# Substitutions in an antibody Fv against taurine dioxygenase

Target, taurine dioxygenase from *Halalkalibaculum roseum*: MLYDDAGFIKEFTDAASDSFSQFAERYEKYLLERNETEFRKAGHKIKPVALMIGVNEVVEEYEHAKKLLHNNEPDRKLRKSAEKIRNITEHVISELQDLQE

Starting Fv, numbered sequentially along each chain: VH: DVQLQESGPSLVKPSQTLSLTCSVTGDSITNDRWSWIRKFPGNRLEYMGYVNKSGKAAYNPSLKSRISITRDTSKNQYYLDLNSVTTEDTATYYCANLPNDYWGQGTLVTVSA VL: DIVLTQSPATLSVTPGNSVSLSCRASQSVVYKLHWYQQKSHESPRLLIKFATFLLSGIPSRFSGSGSGTDFTLSINSVETEDFGMYFCQQGRSRIPTFGGGTKLEIK

Predicted starting complex, target first:
């Protein structure tokens, strides 16, 4: 149930923003370290939030990056994926902040 | 090609309101967040605030209630009003969108008696 | 308020030499630290976003490093076109803040 309650909206958007910031940080760290176990944990944690707010692009890039790891692709491709995730995440966080206002 | 252009007075007297216009071409101002940034004579940059996609504004706490940022979607313009200015408000004022690296050319506003 | 402290305030260098510019944040900005260049009579220009990502069109002699509170902009083999002001900017808070800047000038 979504009430016209500025306090509830703020709590939800702050939590989602923190989740996306944390995801972007962990995504880059574990992807570049090629730490597949921790990378998958980060993906599993963000998927429900991303799907709930309709940001399929995050999930799609995460699935692409798993293939990059599986295929042992060069670091340049991993870094490009991490950059893409930071750009998407920054956009999402900006949109969440606008909902509080 | 998005372009931003500041316009307004170059000289304002103390205690008056500094009013500037940013004209945006190449995109609708309803599609993004738009900000005002100023550079003081000592090369210090200060982010003043923004107006978001829905027309709501957010401000640097240091400017408190002296600042107002508004927009007119029919003219594709947004505005800065800074009340009760002093000589310390002398600066070059930029309209900008930081994520896309969009900047106006800047306009110098001098606050002097 | 997240305060960004840049050092040195002025850096004199002979073209061809390499330099490093420091930006320290009063609290963690994670990776949300960006670097701008501003030459005389020009608007600022974004060089590096998110601490380490070089924007398209920026020469590869520029690089960024760091995370959390300590960040560095490096310029390998400085060229005459590189002289000017350099600013860091944090995007962690709703209202961004800028560092005080470093002036890069010819020795």
């Amino acid at each position: 149930m979504l009430y016209d309650d500025a306090g509830f909206i703020k709590e939800f958007t702050d939590a989602a923003s923190d989740s996306f910031s944390q995801f972007a940080e962990r995504y880059e760290k574990y992807l570049l370290e090629r730490n597949e176990t921790e990378f998958r944990k980060a993906g599993h944690k963000i998927k429900p939030v991303a799907l709930m707010i309709g940001v399929n692009e995050v999930v799609e890039e995460y699935e692409h990056a798993k293939k990059l790891l599986h295929n042992n692709e060069p670091d340049r491709k991993l870094r490009k994926s991490a950059e893409k995730i930071r750009n998407i995440t920054e956009h999402v966080i900006s949109e969440l902040q606008d909902l509080q206002e | 090609d998005v372009q931003l252009q500041e316009s307004g007075p170059s000289l304002v007297k103390p205690s008056q309101t500094l009013s500037l216009t940013c004209s945006v071409t190449g995109d609708s101002i309803t599609n993004d967040r738009w900000s005002w940034i100023r550079k003081f004579p000592g090369n210090r940059l200060e982010y003043m605030g923004y107006v978001n996609k829905s027309g709501k504004a957010a401000y640097n706490p240091s400017l408190k209630s002296r600042i107002s940022i508004t927009r007119d979607t029919s003219k594709n313009q947004y505005y800065l009003d800074l009340n009760s200015v002093t000589t310390e408000d002398t600066a070059t004022y930029y309209c900008a969108n930081l994520p896309n690296d969009y900047w106006g050319q800047g306009t110098l506003v001098t606050v002097s008696a | 308020d997240i305060v960004l402290t840049q050092s040195p305030a002025t850096l004199s260098v002979t073209p061809g030499n390499s330099v490093s510019l420091s930006c320290r944040a009063s609290q963690s900005v994670v990776y949300k630290l960006h670097w701008y260049q501003q030459k005389s009579h020009e608007s600022p220009r974004l060089l590096i976003k998110f601490a380490t990502f070089l924007l398209s069109g920026i020469p590869s002699r520029f690089s960024g490093s760091g995370s959390g509170t300590d960040f560095t902009l490096s310029i390998n083999s400085v060229e005459t076109e590189d002289f000017g002001m350099y600013f860091c900017q944090q995007g962690r808070s709703r209202i961004p803040t800028f560092g005080g800047g470093t002036k890069l000038e010819i020795k």

All structures and binding outcomes here are computed predictions, not measurements.

## Heavy-chain R33M and K56L

What happens when R33M in CDR-H1 and K56L in CDR-H2 replace positive side chains with hydrophobic ones?

Result: The variant is predicted to bind much worse than the starting design, and it cannot be placed reliably. Heavy-chain R33 hydrogen-bonds to target Q97 and forms a salt bridge with target D98, while heavy-chain K56 rests against target E101. Hydrophobic replacements probably suit this polar patch poorly, though their separate effects are unknown.

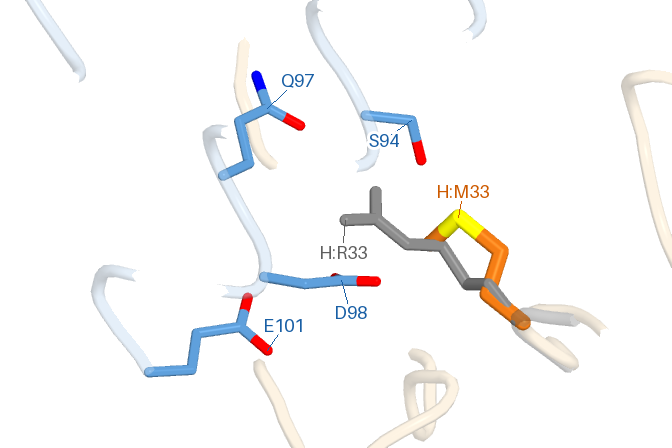
Heavy-chain R33M is overlaid on the earlier pose, with the old side chain gray, the new one orange and target S94, Q97, D98 and E101 blue. Throughout, dashed lines are the polar contacts of just the one model drawn; a bond that most other predictions lack is treated as absent in the text.

## Heavy-chain S54R and light-chain T52S

How does the starting design respond to S54R in CDR-H2 with T52S in CDR-L2?

Result: Predicted binding is improved, and this variant becomes the running best. Heavy-chain S54 has no lasting contact, whereas R54 forms salt bridges with target E95 and D98. Light-chain S52 only grazes target E25 and E28. Arginine reaching an acidic patch is the likelier explanation, but neither substitution is tested alone.

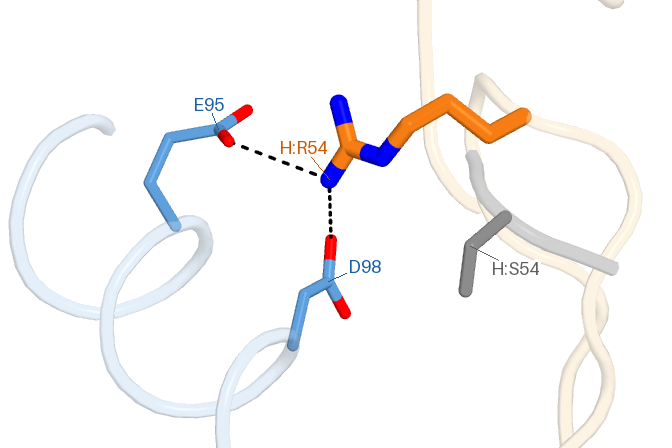
Heavy-chain S54R is shown with target E95 and D98.

## Heavy-chain R33K and P99R

What follows from R33K in CDR-H1 together with P99R in CDR-H3?

Result: The pair is predicted to be severely damaging and is dropped. In the running best, heavy-chain R33 bonds with target Q97, D98 and the S94 backbone, and heavy-chain P99 brushes target E90. The variant has no dependable pose. Lysine keeps the charge but may not reproduce arginine's spread of hydrogen bonds, and P99R may also contribute.

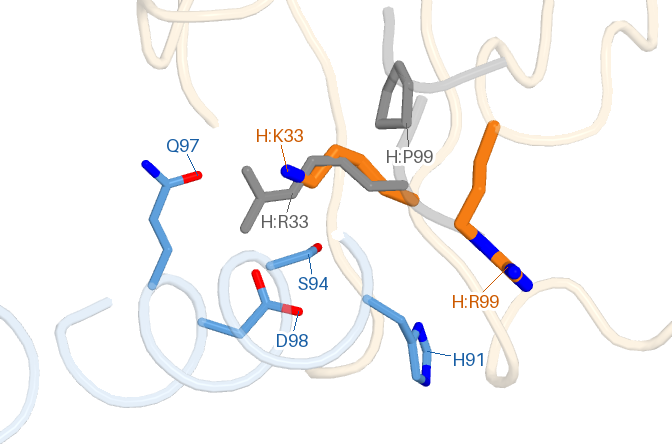
Heavy-chain R33K and P99R appear with target H91, S94, Q97 and D98.

## Light-chain G91S and R92M

How does CDR-L3 take G91S and R92M?

Result: Predicted binding is greatly reduced, so the running best stands. Beforehand, the light-chain G91 backbone hydrogen-bonds to target Q97, and light-chain R92 forms a salt bridge with target D18. Methionine cannot keep that charge pair, and serine might disturb the loop, but the variant's placement is too uncertain to tell.

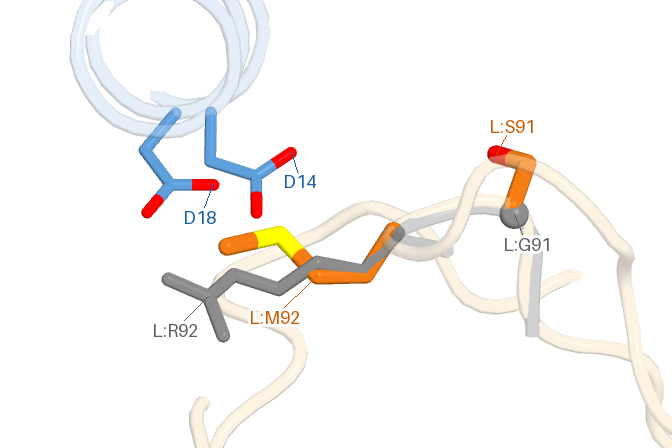
Light-chain R92M and G91S are overlaid on the earlier pose beside target D14 and D18.

## Heavy-chain K56Y with light-chain F50E and F53H

What is the effect of K56Y in CDR-H2 plus F50E and F53H in CDR-L2?

Result: This variant is predicted to bind far worse and is set aside, with no credible pose. In the running best, light-chain F50 lies against target S21, R86, T89, E90 and I93, and light-chain F53 against target E28, A82 and R86. Heavy-chain K56 only skims target E101. Lost aromatic packing and a negative charge near target E90 are plausible causes.

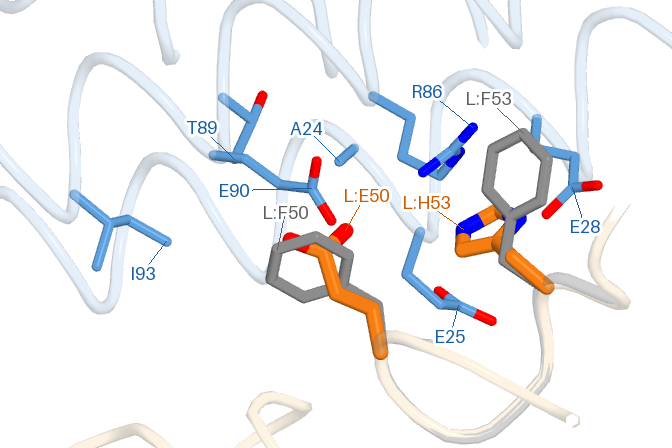
Light-chain F50E and F53H are overlaid on the earlier pose among target residues including E28, R86, E90 and I93.

## Light-chain L55M

What does L55M alone do in CDR-L2?

Result: The substitution is predicted to be advantageous and joins the running best. Light-chain L55 hardly reaches target R86, whereas M55 packs against it. The longer, more flexible methionine probably fits better along the arginine side chain.

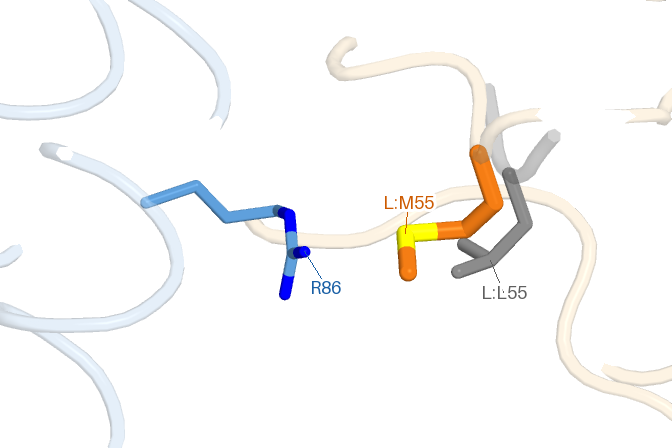
Light-chain L55M is shown with target R86.

## Heavy-chain P99R

How does P99R in CDR-H3 fare by itself?

Result: It is predicted to be highly damaging and is not kept. Heavy-chain P99 sits against target E90, and no trustworthy pose emerges with arginine. A nearby acid is apparently not enough to favor a positive charge here, perhaps because the substitution also adds bulk and loosens the loop.

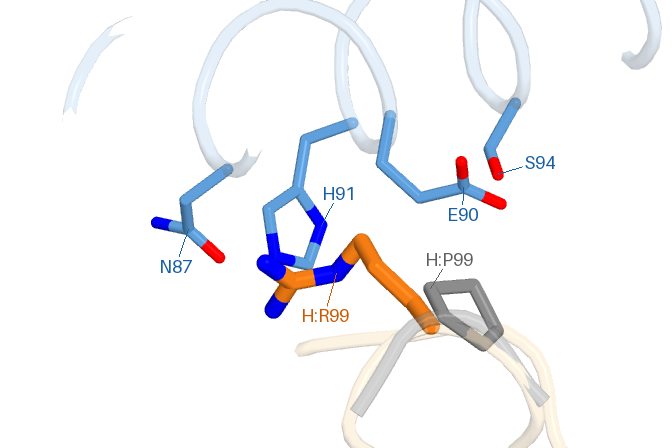
Heavy-chain P99R is overlaid on the earlier pose with target N87, E90, H91 and S94.

## Heavy-chain K53D and P99L with light-chain G91S

What comes of combining K53D in CDR-H2, P99L in CDR-H3 and G91S in CDR-L3?

Result: Predicted binding is sharply reduced, and none is retained. The substitutions affect the salt bridge from heavy-chain K53 to target E95, the packing of heavy-chain P99 against target E90, and the backbone bond from light-chain G91 to target Q97. Aspartate may repel target E95, but without a reliable pose the cause stays open.

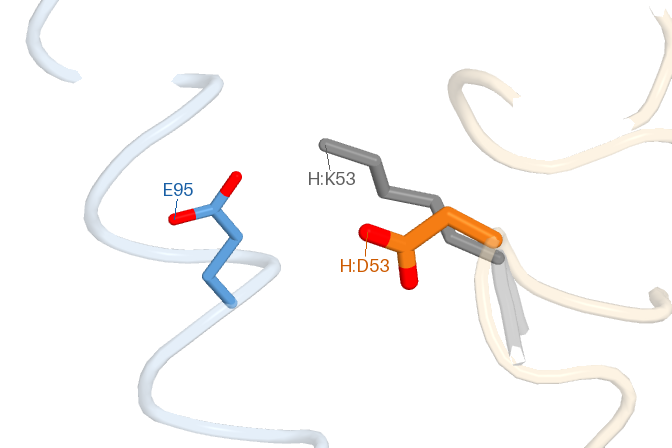
Heavy-chain K53D appears beside target E95.

## Light-chain Y31H, S52G and L54P

How do Y31H in CDR-L1 and S52G and L54P in CDR-L2 compare with the running best?

Result: The variant is predicted to bind much worse and is discarded. Light-chain Y31 contacts target S21, Q22 and E25, but in a shifted pose H31 hydrogen-bonds to target R86. Light-chain G52 loses its faint contacts, and light-chain P54 grazes target E83 instead of E28. New hydrogen bonds elsewhere seemingly fail to offset the loss of the heavy-chain R54 salt bridges to target E95 and D98.

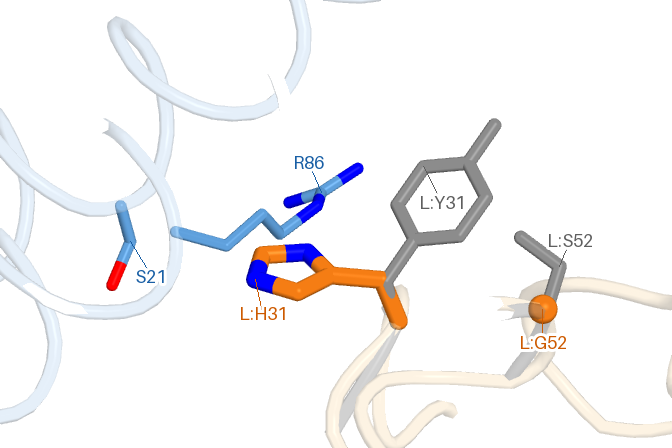
Light-chain Y31H and S52G appear with target S21 and R86, with the old binder overlaid on the new pose.

## Light-chain Y31K

What happens with Y31K alone in CDR-L1?

Result: Predicted binding is reduced, leaving the running best in place. Light-chain K31 gains a salt bridge to target E25 but gives up tyrosine's packing against target S21 and Q22. Light-chain F50 also loses contact with target S21 and T89. In this setting, the charge pair seems worth less than the lost packing.

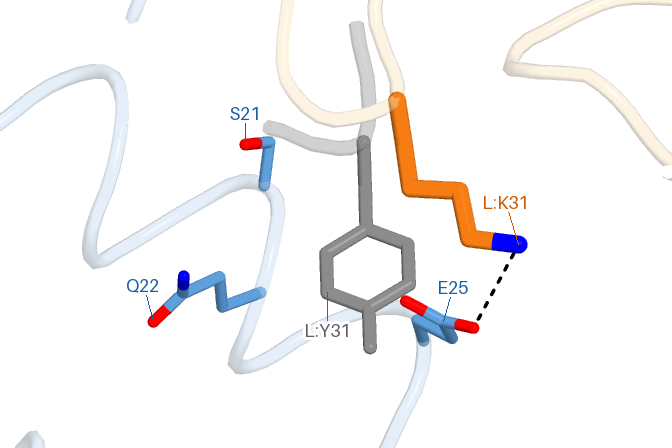
Light-chain Y31K is shown with target S21, Q22 and E25.

## Heavy-chain P99R and light-chain V30D

How does P99R in CDR-H3 behave alongside V30D in CDR-L1?

Result: The combination is predicted to be very damaging and is dropped. Heavy-chain R99 contacts target H91 rather than E90, and light-chain D30 loses valine's contact with target D18, possibly through repulsion. The pose moves, breaking the hydrogen bond from heavy-chain Y50 to target D98 and the salt bridge from heavy-chain R54 to target E95.

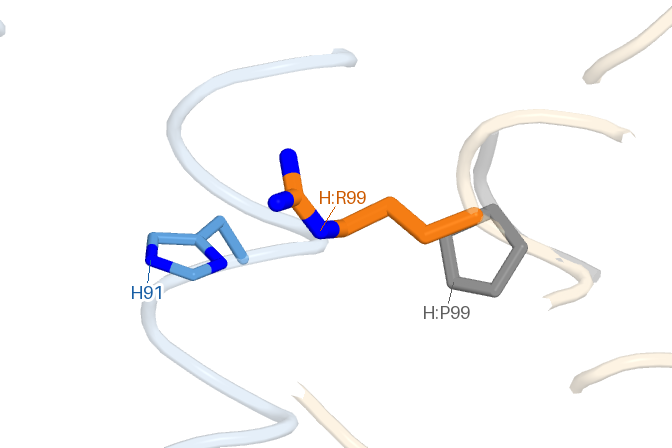
Heavy-chain P99R appears with target H91, with the old binder overlaid on the new pose.

## Heavy-chain P99R and light-chain K32P

How does P99R in CDR-H3 behave alongside K32P in CDR-L1?

Result: This variant is predicted to bind better and becomes the running best. Heavy-chain R99 keeps the contact with target E90 and adds packing and a hydrogen bond to target H91. Light-chain P32 merely brushes target S21, giving up lysine's salt bridge to target D18 and its packing against target S17, S21 and I93.

P99R alone fares badly in the same background, so its effect depends on K32P. Perhaps the smaller light-chain residue lets the Fv settle where arginine fits.

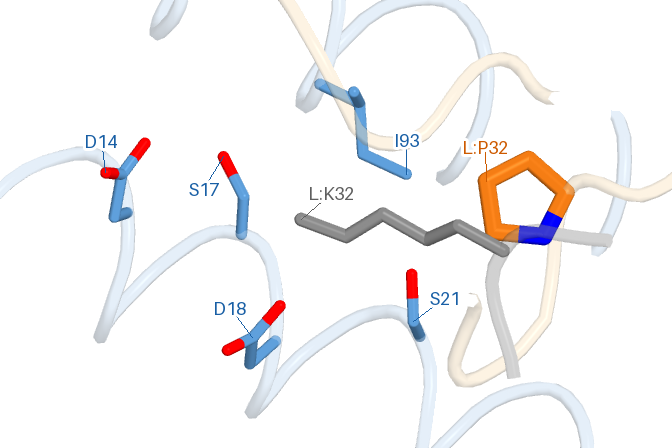
Light-chain K32P is shown with target D14, S17, D18, S21 and I93.

## Heavy-chain K53S with light-chain V30D and Y31K

What do K53S in CDR-H2 and V30D and Y31K in CDR-L1 do together?

Result: Predicted binding is improved, and all three enter the running best. Heavy-chain S53 replaces the salt bridge to target E95 with a hydrogen bond. Light-chain D30 loses valine's contact with target S21, while light-chain K31 trades packing against target S21 and A24 for a salt bridge to target E25.

The pose shifts, so that the heavy-chain N31 backbone bonds to target H91 and heavy-chain Y50 packs against target D98. These gains may outweigh the lost bond from light-chain G91 to target Q97 and the approach of heavy-chain D32 to the like-charged target E95. No single substitution can take the credit.

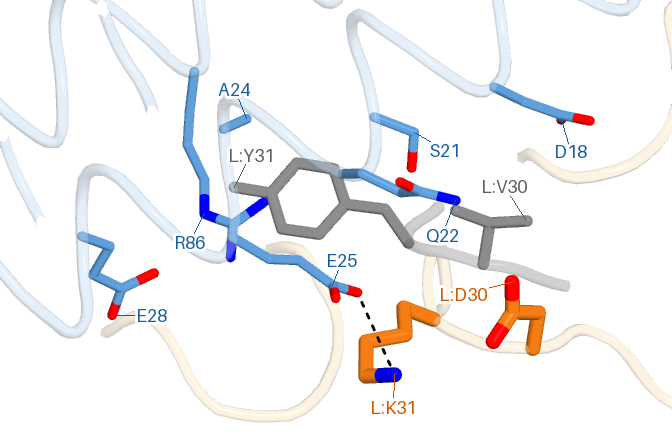
Light-chain Y31K and V30D appear among target residues including D18, S21, A24 and E25.

## Heavy-chain R54L

What is the effect of R54L in CDR-H2?

Result: It is predicted to be strongly damaging, so arginine stays. Heavy-chain R54 now only grazes target L99, yet the leucine variant cannot be placed with confidence. That contact does not explain the outcome, although longer-range attraction to the acidic surface might.

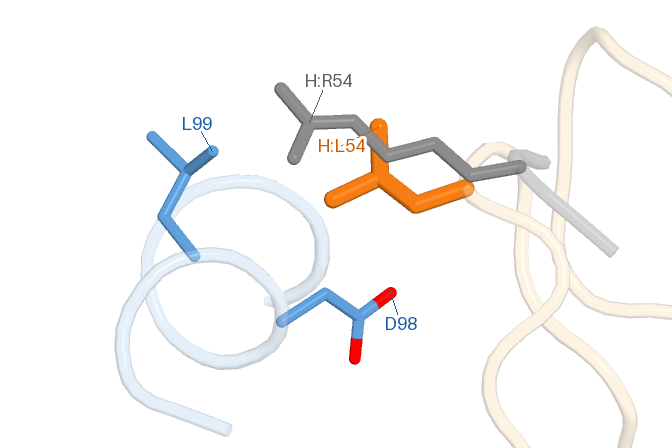
Heavy-chain R54L is shown with target D98 and L99.

## Heavy-chain S53A and light-chain F50K

How do S53A in CDR-H2 and F50K in CDR-L2 fare?

Result: Predicted binding is greatly reduced, and neither is kept. Alanine cannot make the hydrogen bond from heavy-chain S53 to target E95, and lysine lacks the ring that light-chain F50 lays against target R86 and E90. Either loss could matter, and there is no reliable pose to consult.

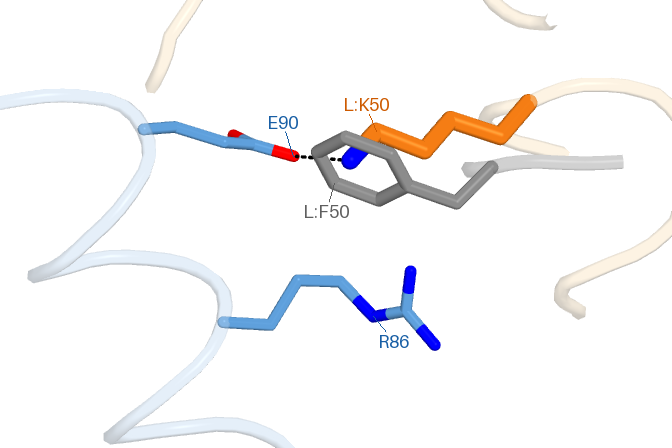
Light-chain F50K appears with target R86 and E90.

## Heavy-chain S53Y and light-chain F50L

What if the same positions receive S53Y and F50L?

Result: The variant is predicted to bind far worse, its placement is uncertain, and the running best holds. Tyrosine may be too bulky where heavy-chain S53 meets target E95. Light-chain L50 remains hydrophobic but may not match a flat ring against target R86 and E90. The two effects cannot be separated.

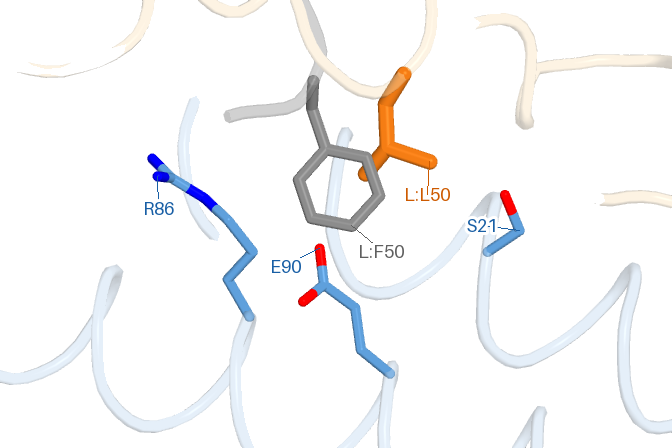
Light-chain F50L is shown with target S21, R86 and E90.

## Heavy-chain S53R and R54K

How does CDR-H2 take S53R with R54K?

Result: The pair is predicted to be severely damaging and is not adopted. Heavy-chain R53 turns the hydrogen bond to target E95 into a salt bridge, while heavy-chain K54 loses the slight contact with target L99. Hydrogen bonds from heavy-chain N31 to target H91 and from heavy-chain Y50 to target D98 disappear, suggesting that the local gain comes at its neighbors' expense.

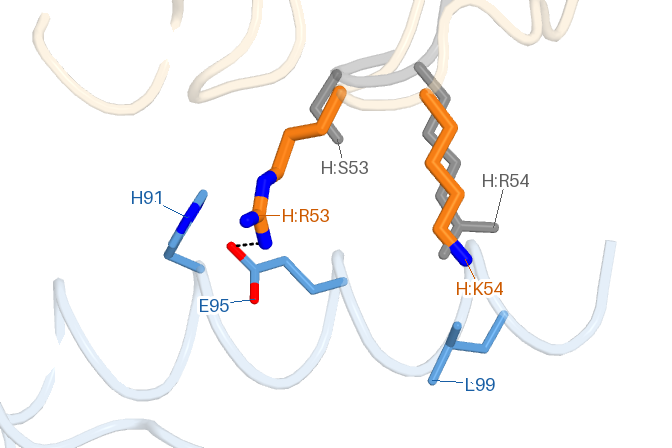
Heavy-chain S53R and R54K appear with target H91, E95 and L99.

## The overall best design

The best design carries heavy-chain K53S, S54R and P99R with light-chain V30D, Y31K, K32P, T52S and L55M. It is predicted to bind far better than the starting design, with a confidently modelled interface.

Its sequence: VH: DVQLQESGPSLVKPSQTLSLTCSVTGDSITNDRWSWIRKFPGNRLEYMGYVNSRGKAAYNPSLKSRISITRDTSKNQYYLDLNSVTTEDTATYYCANLRNDYWGQGTLVTVSA VL: DIVLTQSPATLSVTPGNSVSLSCRASQSVDKPLHWYQQKSHESPRLLIKFASFLMSGIPSRFSGSGSGTDFTLSINSVETEDFGMYFCQQGRSRIPTFGGGTKLEIK

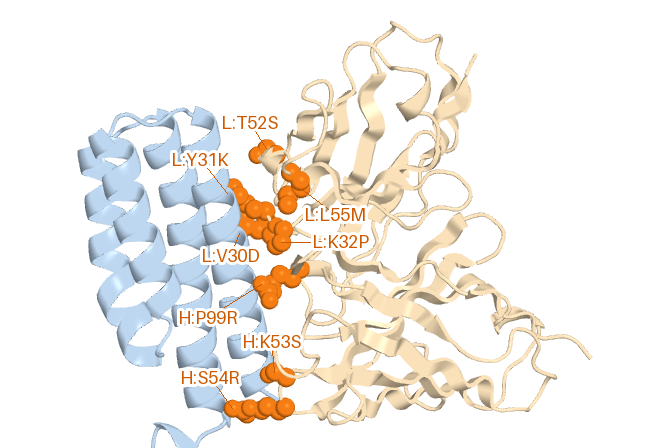
The whole complex shows the target in pale blue, the binder in pale orange and the side chains that differ from the start as orange spheres.

## What this target wants from a binder

Around target S94, E95, Q97 and D98, the predictions favor positive charges and hydrogen-bond donors: heavy-chain R33, Y50 and a small polar S53, plus light-chain R94. Arginine is also preferred at heavy-chain position 54, despite little direct contact. Target N87, E90 and H91 are met by heavy-chain R99, which is favored only in designs carrying light-chain P32. Heavy-chain N100 adds a hydrogen bond to target N87, and light-chain K49 a salt bridge to target E90.

Across target A82, E83, R86 and E90, the predictions favor packing by aromatic light-chain F50 and F53 and flexible light-chain M55. Light-chain K31 pairs with target E25, though it is favored only in combination with other substitutions.

The predictions argue against replacing those arginines or aromatic rings, even with similar side chains, although most of that evidence comes from combined substitutions. They also disfavor adding a salt bridge at the cost of surrounding packing or hydrogen bonds, unless other contacts make up the loss.